Researcher: The target is a DUF3857 domain-containing protein from Algibacter.

Target sequence: MKLTSLLLTLCFSLTVFAQDYHFGKVSKEELQEKFNPLDSSASATYLYKYRKSFYEYVEPSGFRLVTEVHERIKIYNQEGFDYATKTNRLSTSGGSDEEIRNLKAYTYHLVNGKVEETKLSKDGIFKTELSKYTNEYKFTMPDIKPGCIVEYKYRVNSPIYI

Starting minibinder: MKEFKSLSDLLKAFGKNITLEEIFPFKDGITPTAIRYKIEFSKEQSKPEKKYLKEEIIEVLKKENKDYDLDDVKVVKETDKEIIIIAKKKK

Co-folded model of the target and the binder:
Amino acid sequence: MKLTSLLLTLCFSLTVFAQDYHFGKVSKEELQEKFNPLDSSASATYLYKYRKSFYEYVEPSGFRLVTEVHERIKIYNQEGFDYATKTNRLSTSGGSDEEIRNLKAYTYHLVNGKVEETKLSKDGIFKTELSKYTNEYKFTMPDIKPGCIVEYKYRVNSPIYI
Amino acid sequence: MKEFKSLSDLLKAFGKNITLEEIFPFKDGITPTAIRYKIEFSKEQSKPEKKYLKEEIIEVLKKENKDYDLDDVKVVKETDKEIIIIAKKKK
């Protein structure tokens, strides 16, 4: 039996369990984890990373491509702090802009044995025009410390002209 | 057949009938050992159409996910309405 076949079987089992991640349900065990067991040198770990793309019809605009994003990231140390910033580049061509909607984002800490949360506020959201065709939508999670977990979800609405 | 430069361009051309889910397997770290794709069809597709769409999606995913071996994918489920593939991370 090849080692690669064993790894695929293991990963398939793990993806089944990963589908039970519910937004906001961050556990003490996740916050207590001191290192990634598969890579002890990692400065951060994706605990959950999900993207789903589909079409929806919206009056009066017609069809648009929707991409749903949900990520949960454990940050072990200062070298992992870059993972607390998410950058999206959004098209502005054609008179219809890509846009981010329904952003929810929290940073979690273990404080005196209890899970505490800090909500992302507008102060951490930065919208910048990079060119006439591209806007940048960036957010930086608040209250970042070694051992914290950041979690966010949002949708990207992309207009189409077919 | 026209080569698609991105998954977004492919989905814009075909996506009225397709939902694509990308799930990196997790609890195991920043660098997941595999990536799972689920391709759902809103209606039943003929076997040749499913094969064509699967092949085109894989070709585009190779361009977007160079860290994964999409030349050696494993089909873990294939039905009238969905195809699930897994690709391992390159060493």
């Amino acid at each position: 039996m090849k080692l690669t076949s064993l790894l695929l079987t293991l990963c398939f089992s793990l993806t089944v369990f990963a589908q039970d991640y519910h937004f906001g349900k961050v556990s003490k065990e996740e916050l207590q984890e001191k290192f990634n067991p598969l890579d002890s040198s990692a400065s951060a770990t994706y605990l959950y990373k999900y993207r789903k793309s589909f079409y929806e019809y919206v009056e009066p605009s017609g069809f648009r491509l929707v991409t749903e994003v949900h990520e949960r990231i454990k940050i072990y140390n200062q070298e992992g702090f870059d993972y607390a910033t998410k950058t999206n580049r959004l098209s502005t061509s054609g008179g219809s802009d890509e846009e981010i909607r329904n952003l929810k984002a929290y940073t979690y800490h273990l404080v005196n044995g209890k899970v505490e949360e800090t909500k992302l506020s507008k102060d951490g959201i930065f919208k910048t025009e990079l060119s006439k065709y591209t806007n940048e939508y960036k957010f930086t999670m608040p209250d970042i410390k070694p051992g914290c977990i950041v979690e966010y979800k949002y949708r990207v609405n992309s207009p189409i002209y077919i | 057949m026209k080569e698609f430069k991105s998954l977004s361009d492919l989905l814009k051309a075909f996506g009225k009938n397709i939902t694509l889910e990308e799930i990196f397997p997790f609890k195991d770290g920043i660098t997941p050992t595999a990536i799972r794709y689920k391709i759902e069809f809103s209606k039943e597709q003929s076997k040749p159409e499913k094969k064509y769409l699967k092949e085109e999606i894989i070709e585009v995913l190779k361009k977007e996910n160079k860290d994964y071996d999409l030349d050696d994918v494993k089909v873990v489920k294939e039905t009238d309405k969905e195809i699930i593939i897994i690709a391992k991370k390159k060493k």

Modeller: All structures and effects on binding here are computed predictions, not measurements.

Researcher: What does mutating the binder's threonine 19 to glutamine do, in its first strand?

Modeller: Predicted binding is about the same, so threonine stays. Thr19 rests against target Lys52 and Phe54, while glutamine keeps only Phe54. The binder shifts, its Lys12 gaining a salt bridge to target Glu98 and its Leu11 losing a backbone hydrogen bond to target Tyr55. These changes may cancel out.

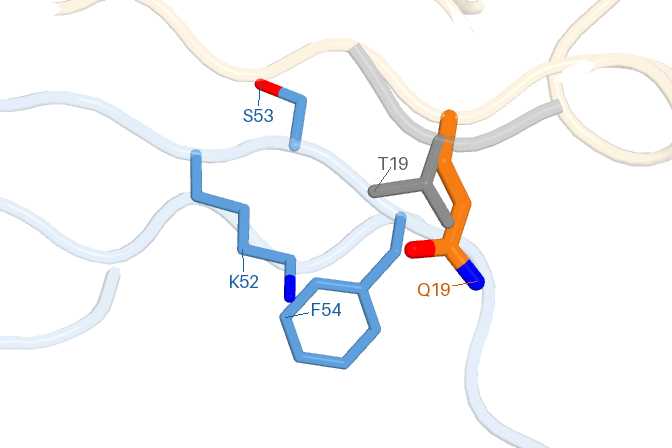
Threonine 19 to glutamine near target Lys52 and Phe54, with the old side chain gray, the new orange and target residues blue. Only one of the repeated predictions is pictured each time, with dashes for its possible hydrogen bonds; the discussion ignores those that don't recur across predictions.

Researcher: And proline 25 to isoleucine, further along that strand?

Modeller: That is predicted to boost binding greatly, giving the best design so far. Neither residue touches the target steadily, but the binder repositions: its Phe24 reaches target Arg51 and its Lys27 meets target Leu38, although its Asp28 nears the similarly charged target Asp39. Proline restricts the backbone and lacks an amide hydrogen, so isoleucine probably makes a more regular strand.

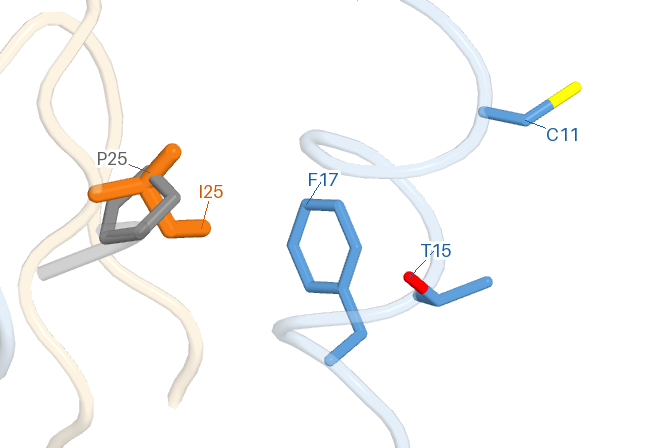
Proline 25 to isoleucine, with target Cys11, Thr15 and Phe17.

Researcher: What about taking that isoleucine 25 to alanine?

Modeller: The variant is inferior by the score, and isoleucine remains. Alanine picks up a contact with target Phe17, but binder Lys27 leaves target Leu38. Isoleucine's branched side chain favors strands more than alanine does, which may outweigh direct contact here.

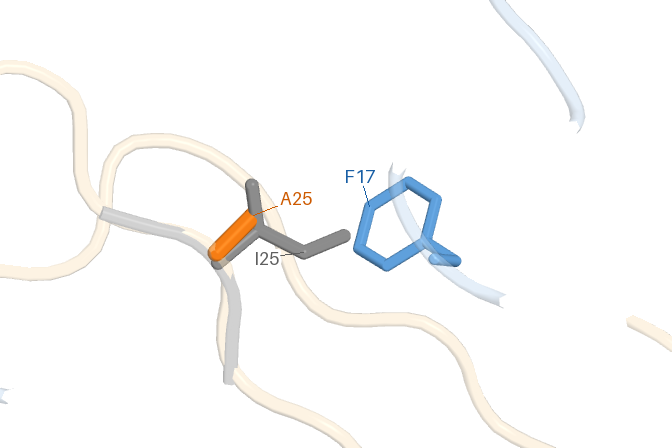
Isoleucine 25 to alanine beside target Phe17.

Researcher: How does isoleucine 23 to phenylalanine fare?

Modeller: It is far less likely to bind, by the model, and is dropped. Ile23 lies against target Tyr50, whereas the variant cannot be placed reliably on the target. The ring may be hard to accommodate in this particular sequence, but there are no dependable contacts to show why.

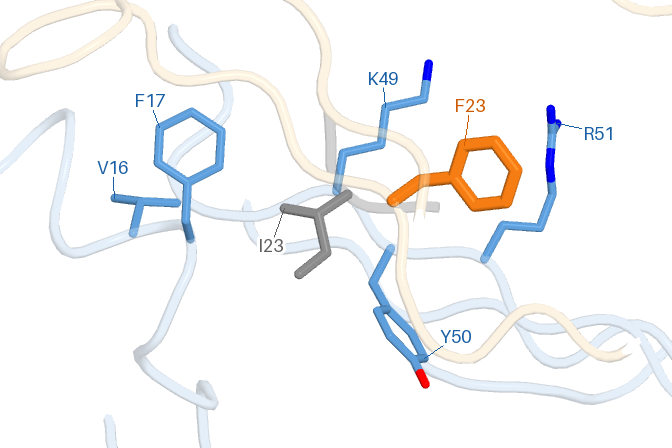
Isoleucine 23 to phenylalanine, overlaid on the earlier pose near target Val16, Phe17 and Tyr50.

Researcher: Suppose we combine threonine 19 to valine, leucine 20 to isoleucine and arginine 36 to leucine?

Modeller: Together they are predicted to bind better, and all three carry forward. Val19 still meets target Lys52 and Phe54, and Ile20 preserves the backbone pairing with target Ser53. In the second strand, Arg36 touches only target Phe17, while leucine adds Phe12, Ser13 and Val16. Binder Ile23 and Ile25 also settle onto this largely hydrophobic patch. Better nonpolar packing is a plausible cause, though no single mutation can be credited.

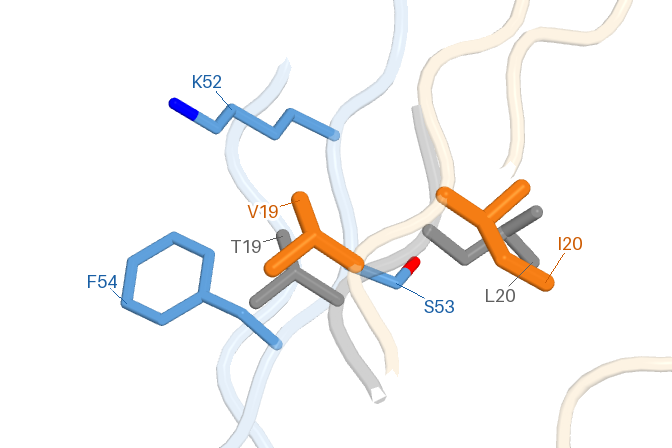
Threonine 19 to valine and leucine 20 to isoleucine, along target Lys52, Ser53 and Phe54.

Researcher: What happens with serine 8 to arginine, isoleucine 23 to phenylalanine and isoleucine 86 to leucine?

Modeller: This variant is superior by the score and becomes the best design so far. In the first helix, Ser8 only grazes target Leu65. Arginine lies against it, hydrogen bonds to target Thr67 and Ser158, and forms a salt bridge with target Glu98, using both its length and its charge. Phe23 retains target Tyr50 but gives up Val16 and Phe17. In the fourth strand, Leu86 loses isoleucine's contact with target Thr9, and binder Ile25 and Leu36 shed some packing too. Arginine may drive the gain, but it is not tested alone. Phenylalanine's effect at 23 evidently depends on the surrounding sequence.

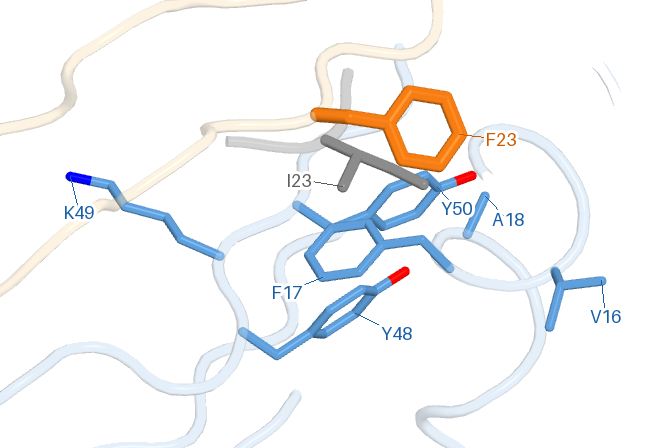
Isoleucine 23 to phenylalanine among target Val16, Phe17, Tyr48 and Tyr50.

Researcher: Does glutamate 21 to glutamine matter?

Modeller: Predicted binding is essentially unchanged, and glutamate is retained. Both residues hydrogen bond to target Tyr50 and lie against target Tyr50 and Lys52. Shape and hydrogen bonding therefore seem to count for more than charge at this strand position.

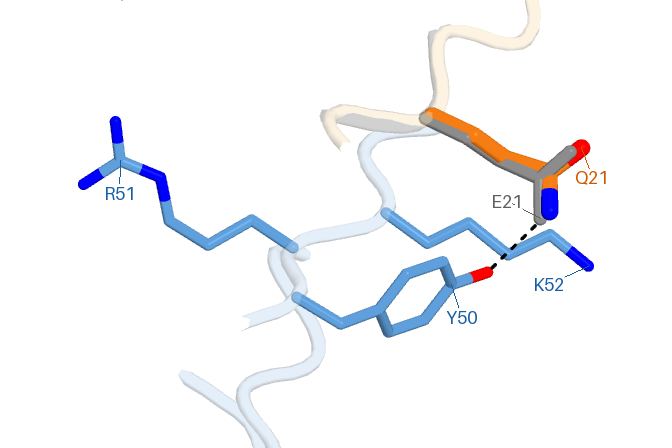
Glutamate 21 to glutamine beside target Tyr50 and Lys52.

Researcher: In the loops, what about lysine 16 to phenylalanine, lysine 27 to isoleucine and aspartate 28 to histidine?

Modeller: That combination is expected to hurt badly and is set aside. Lys16 lies along target Tyr55 and Phe63, while phenylalanine merely brushes target Tyr57 and Glu59. Ile27 trades a glancing contact with target Leu38 for packing on Lys49, and His28 leaves target Asp39. The binder shifts, breaking hydrogen bonds from its Arg8 to target Ser158 and its Leu11 to target Tyr55. Loosening the helix may cost more than removing the charge repulsion gains.

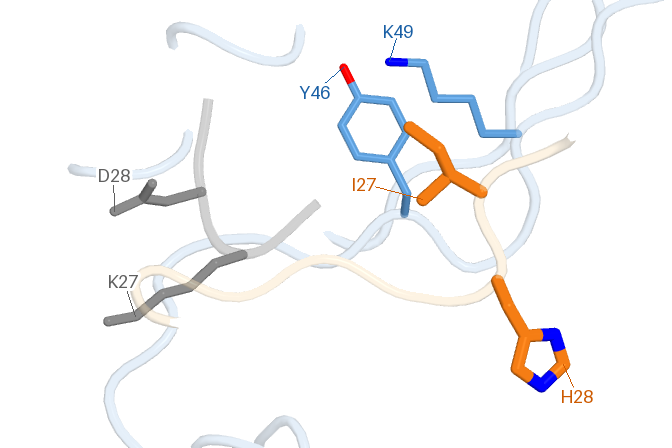
Lysine 27 to isoleucine and aspartate 28 to histidine near target Tyr46 and Lys49, with the old binder overlaid on the new pose.

Researcher: And phenylalanine 24 to methionine?

Modeller: Methionine is predicted to diminish binding sharply, so the ring stays. Both residues pair with the backbone of target Lys49 and touch its side chain, but only phenylalanine also covers target Arg51. A flat aromatic face probably suits these long, positively charged neighbors. Binder Glu21 and Phe23 gain some packing, but the salt bridge from binder Lys12 to target Glu98 disappears.

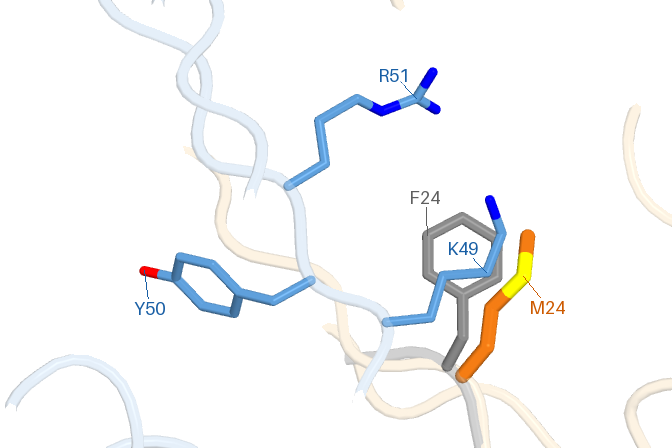
Phenylalanine 24 to methionine beside target Lys49 and Arg51.

Researcher: Back in the helix, what does leucine 11 to asparagine do?

Modeller: It is predicted to bind much worse and is not kept. Asparagine preserves the backbone hydrogen bond to target Tyr55 and still touches target Leu65, but a polar amide is probably a poor partner for that leucine. Nearby, binder Arg8 loses its bond to target Ser158, and binder Lys12 its salt bridge to target Glu98.

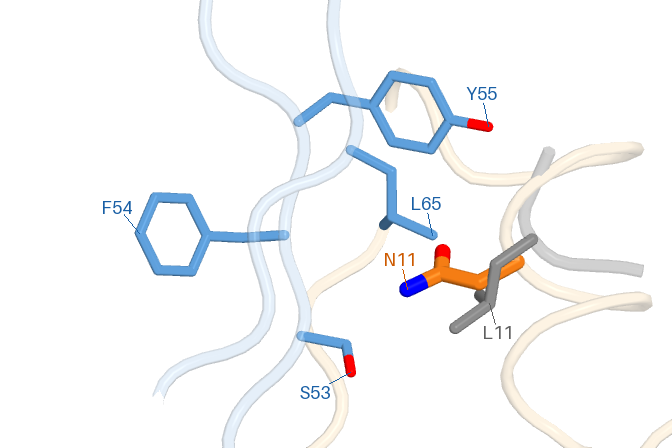
Leucine 11 to asparagine near target Tyr55 and Leu65.

Researcher: How about arginine 8 to isoleucine, glutamate 22 to tryptophan and glycine 29 to histidine?

Modeller: By the model, this variant is much less likely to bind, so it is discarded. Ile8 loses all of arginine's polar contacts. Trp22 keeps the backbone pairing with target Arg51 and reaches target Ser53, but cannot replace glutamate's salt bridge to Arg51. His29 loses the backbone hydrogen bonds to target Thr45 and Tyr46, which may need glycine's flexibility in this loop. Any of these losses could contribute.

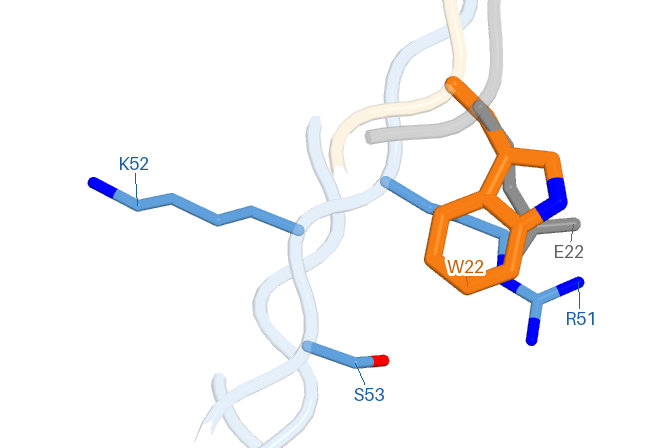
Glutamate 22 to tryptophan beside target Arg51, Lys52 and Ser53.

Researcher: What of leucine 11 to isoleucine, phenylalanine 24 to leucine and isoleucine 30 to glutamate?

Modeller: The set is far inferior by the score and is not adopted. No trustworthy pose emerges, so only the old contacts offer clues. Loop residue Ile30 nestles against target Ala44, Tyr46 and Tyr83, a largely nonpolar site where a charge probably fits poorly. The variant also removes the ring over target Arg51 and alters the side chain against target Leu65, so the cause stays uncertain.

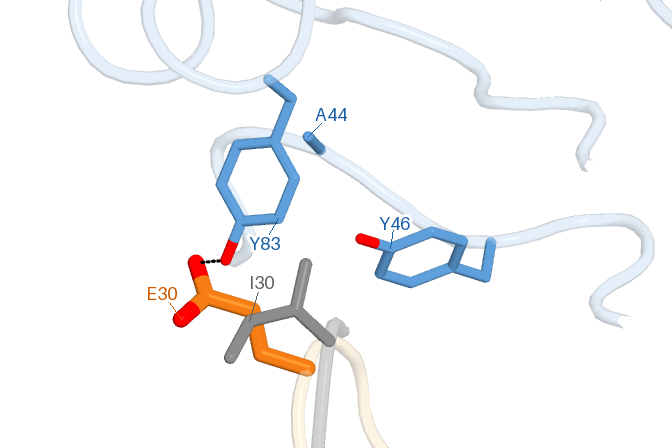
Isoleucine 30 to glutamate, with target Ala44, Tyr46 and Tyr83.

Researcher: And isoleucine 20 to glutamine on its own?

Modeller: That mutation is expected to hurt considerably, and isoleucine stays. The backbone pairing with target Ser53 survives, though binder Lys16 slips off target Phe63. The contacts hardly explain so large a drop. Perhaps a hydrophobic residue here, leucine or isoleucine, supports the binder's own fold.

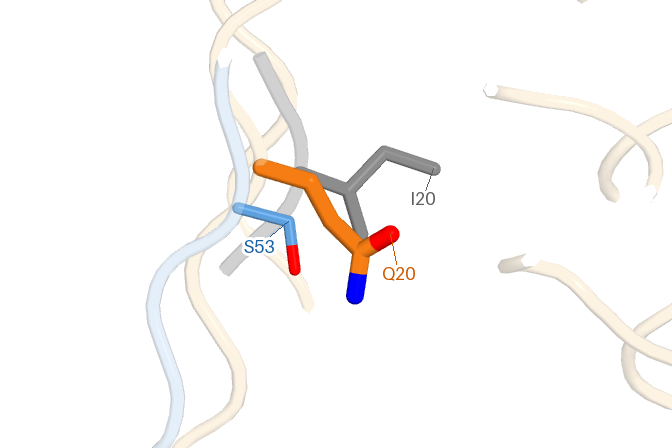
Isoleucine 20 to glutamine opposite target Ser53.

Researcher: What comes of glycine 15 to glutamate, phenylalanine 26 to histidine and aspartate 28 to glutamate, all in loops?

Modeller: They are predicted to diminish binding greatly, and none carries forward. Glu15, like glycine, only skims the target, and Glu28 loses contact with target Asp39. His26 abandons phenylalanine's packing on target Tyr46 and Lys49, hydrogen bonding instead to target Tyr21 and the Leu47 backbone. Binder Arg8, Lys12 and Gly29 each lose a hydrogen bond, so the new bonds apparently fail to compensate.

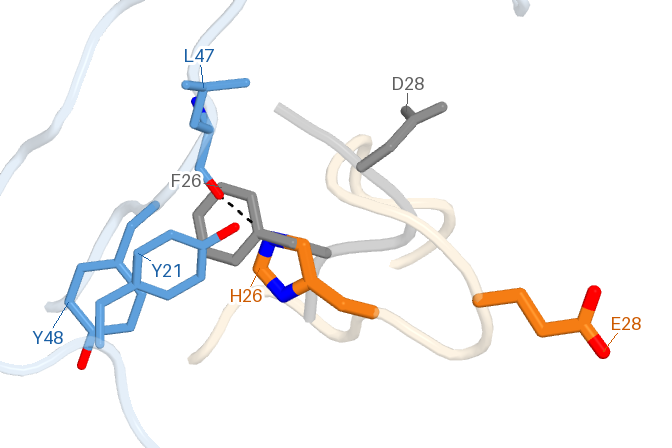
Phenylalanine 26 to histidine and aspartate 28 to glutamate near target Tyr21, Leu47 and Tyr48, with the old binder overlaid on the new pose.

Researcher: And arginine 8 to tyrosine, leucine 11 to valine and glutamate 21 to glutamine?

Modeller: Predicted to bind far worse, this variant is also left behind. Tyr8 still touches target Leu65 but exchanges arginine's polar network for a hydrogen bond to the backbone of target Ile162. Val11 packs against target Tyr55 and Leu65, yet both it and binder Lys12 lose their backbone bonds to Tyr55. Gln21 keeps its contacts and makes little difference alone, which points toward the helix mutations.

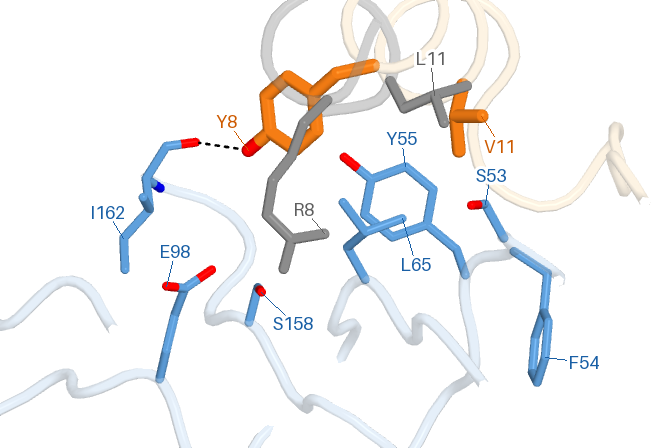
Arginine 8 to tyrosine and leucine 11 to valine near target Tyr55, Leu65, Glu98 and Ile162.

Researcher: What about isoleucine 18 to leucine, isoleucine 20 to asparagine and aspartate 28 to tryptophan?

Modeller: The model finds this variant far less likely to bind, and it is rejected. Beforehand, Ile18 lightly touches target Ser53 and Phe54, Ile20 pairs with Ser53, and Asp28 sits by target Asp39. The variant has no reliable pose to compare. A polar residue at 20 is a suspect, given the glutamine result, but the effects cannot be separated.

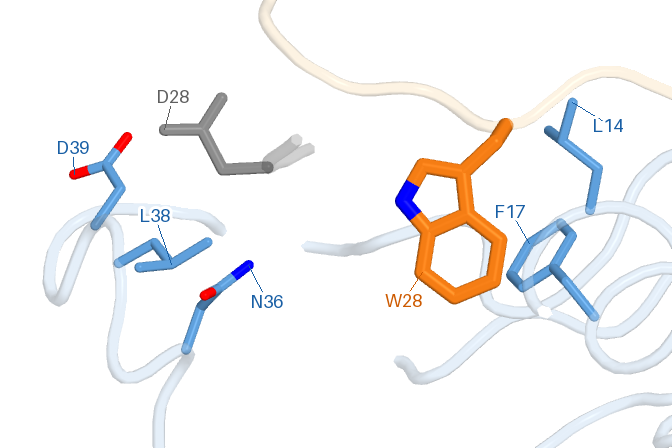
Aspartate 28 to tryptophan, overlaid on the earlier pose near target Asn36, Leu38 and Asp39.

Researcher: Which design is best overall?

Modeller: The one carrying Arg8, Val19, Ile20, Phe23, Ile25, Leu36 and Leu86. It is predicted to bind far better than the starting design, with a confidently modelled interface.

Its sequence: MKEFKSLRDLLKAFGKNIVIEEFFIFKDGITPTAILYKIEFSKEQSKPEKKYLKEEIIEVLKKENKDYDLDDVKVVKETDKEIIILAKKKK

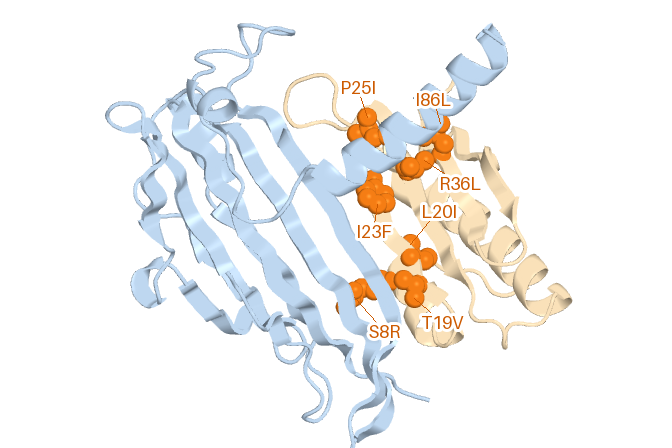
The final complex, with the target pale blue, the binder pale orange and side chains that differ from the start as orange spheres.

Researcher: What does this target want from a binder?

Modeller: The predictions favor a strand whose residues 20, 22 and 24 pair with the backbones of target Ser53, Arg51 and Lys49. It does best with a hydrophobic residue at 20, an aromatic ring at 24 and isoleucine at 25, while 19 and 21 are more forgiving.

On one side, the favored helix offers Leu11 to target Leu65, and positively charged Arg8 and Lys12 to target Glu98. On the other, a loop uses Phe26, flexible Gly29 and nonpolar Ile30 around target Tyr46. The evidence for Arg8, these loop residues and Glu22's salt bridge comes from combined mutations, so it is less certain.

The predictions argue against proline at 25, polar amides at 11 or 20, losing the ring at 24 and, more tentatively, a charge at 30.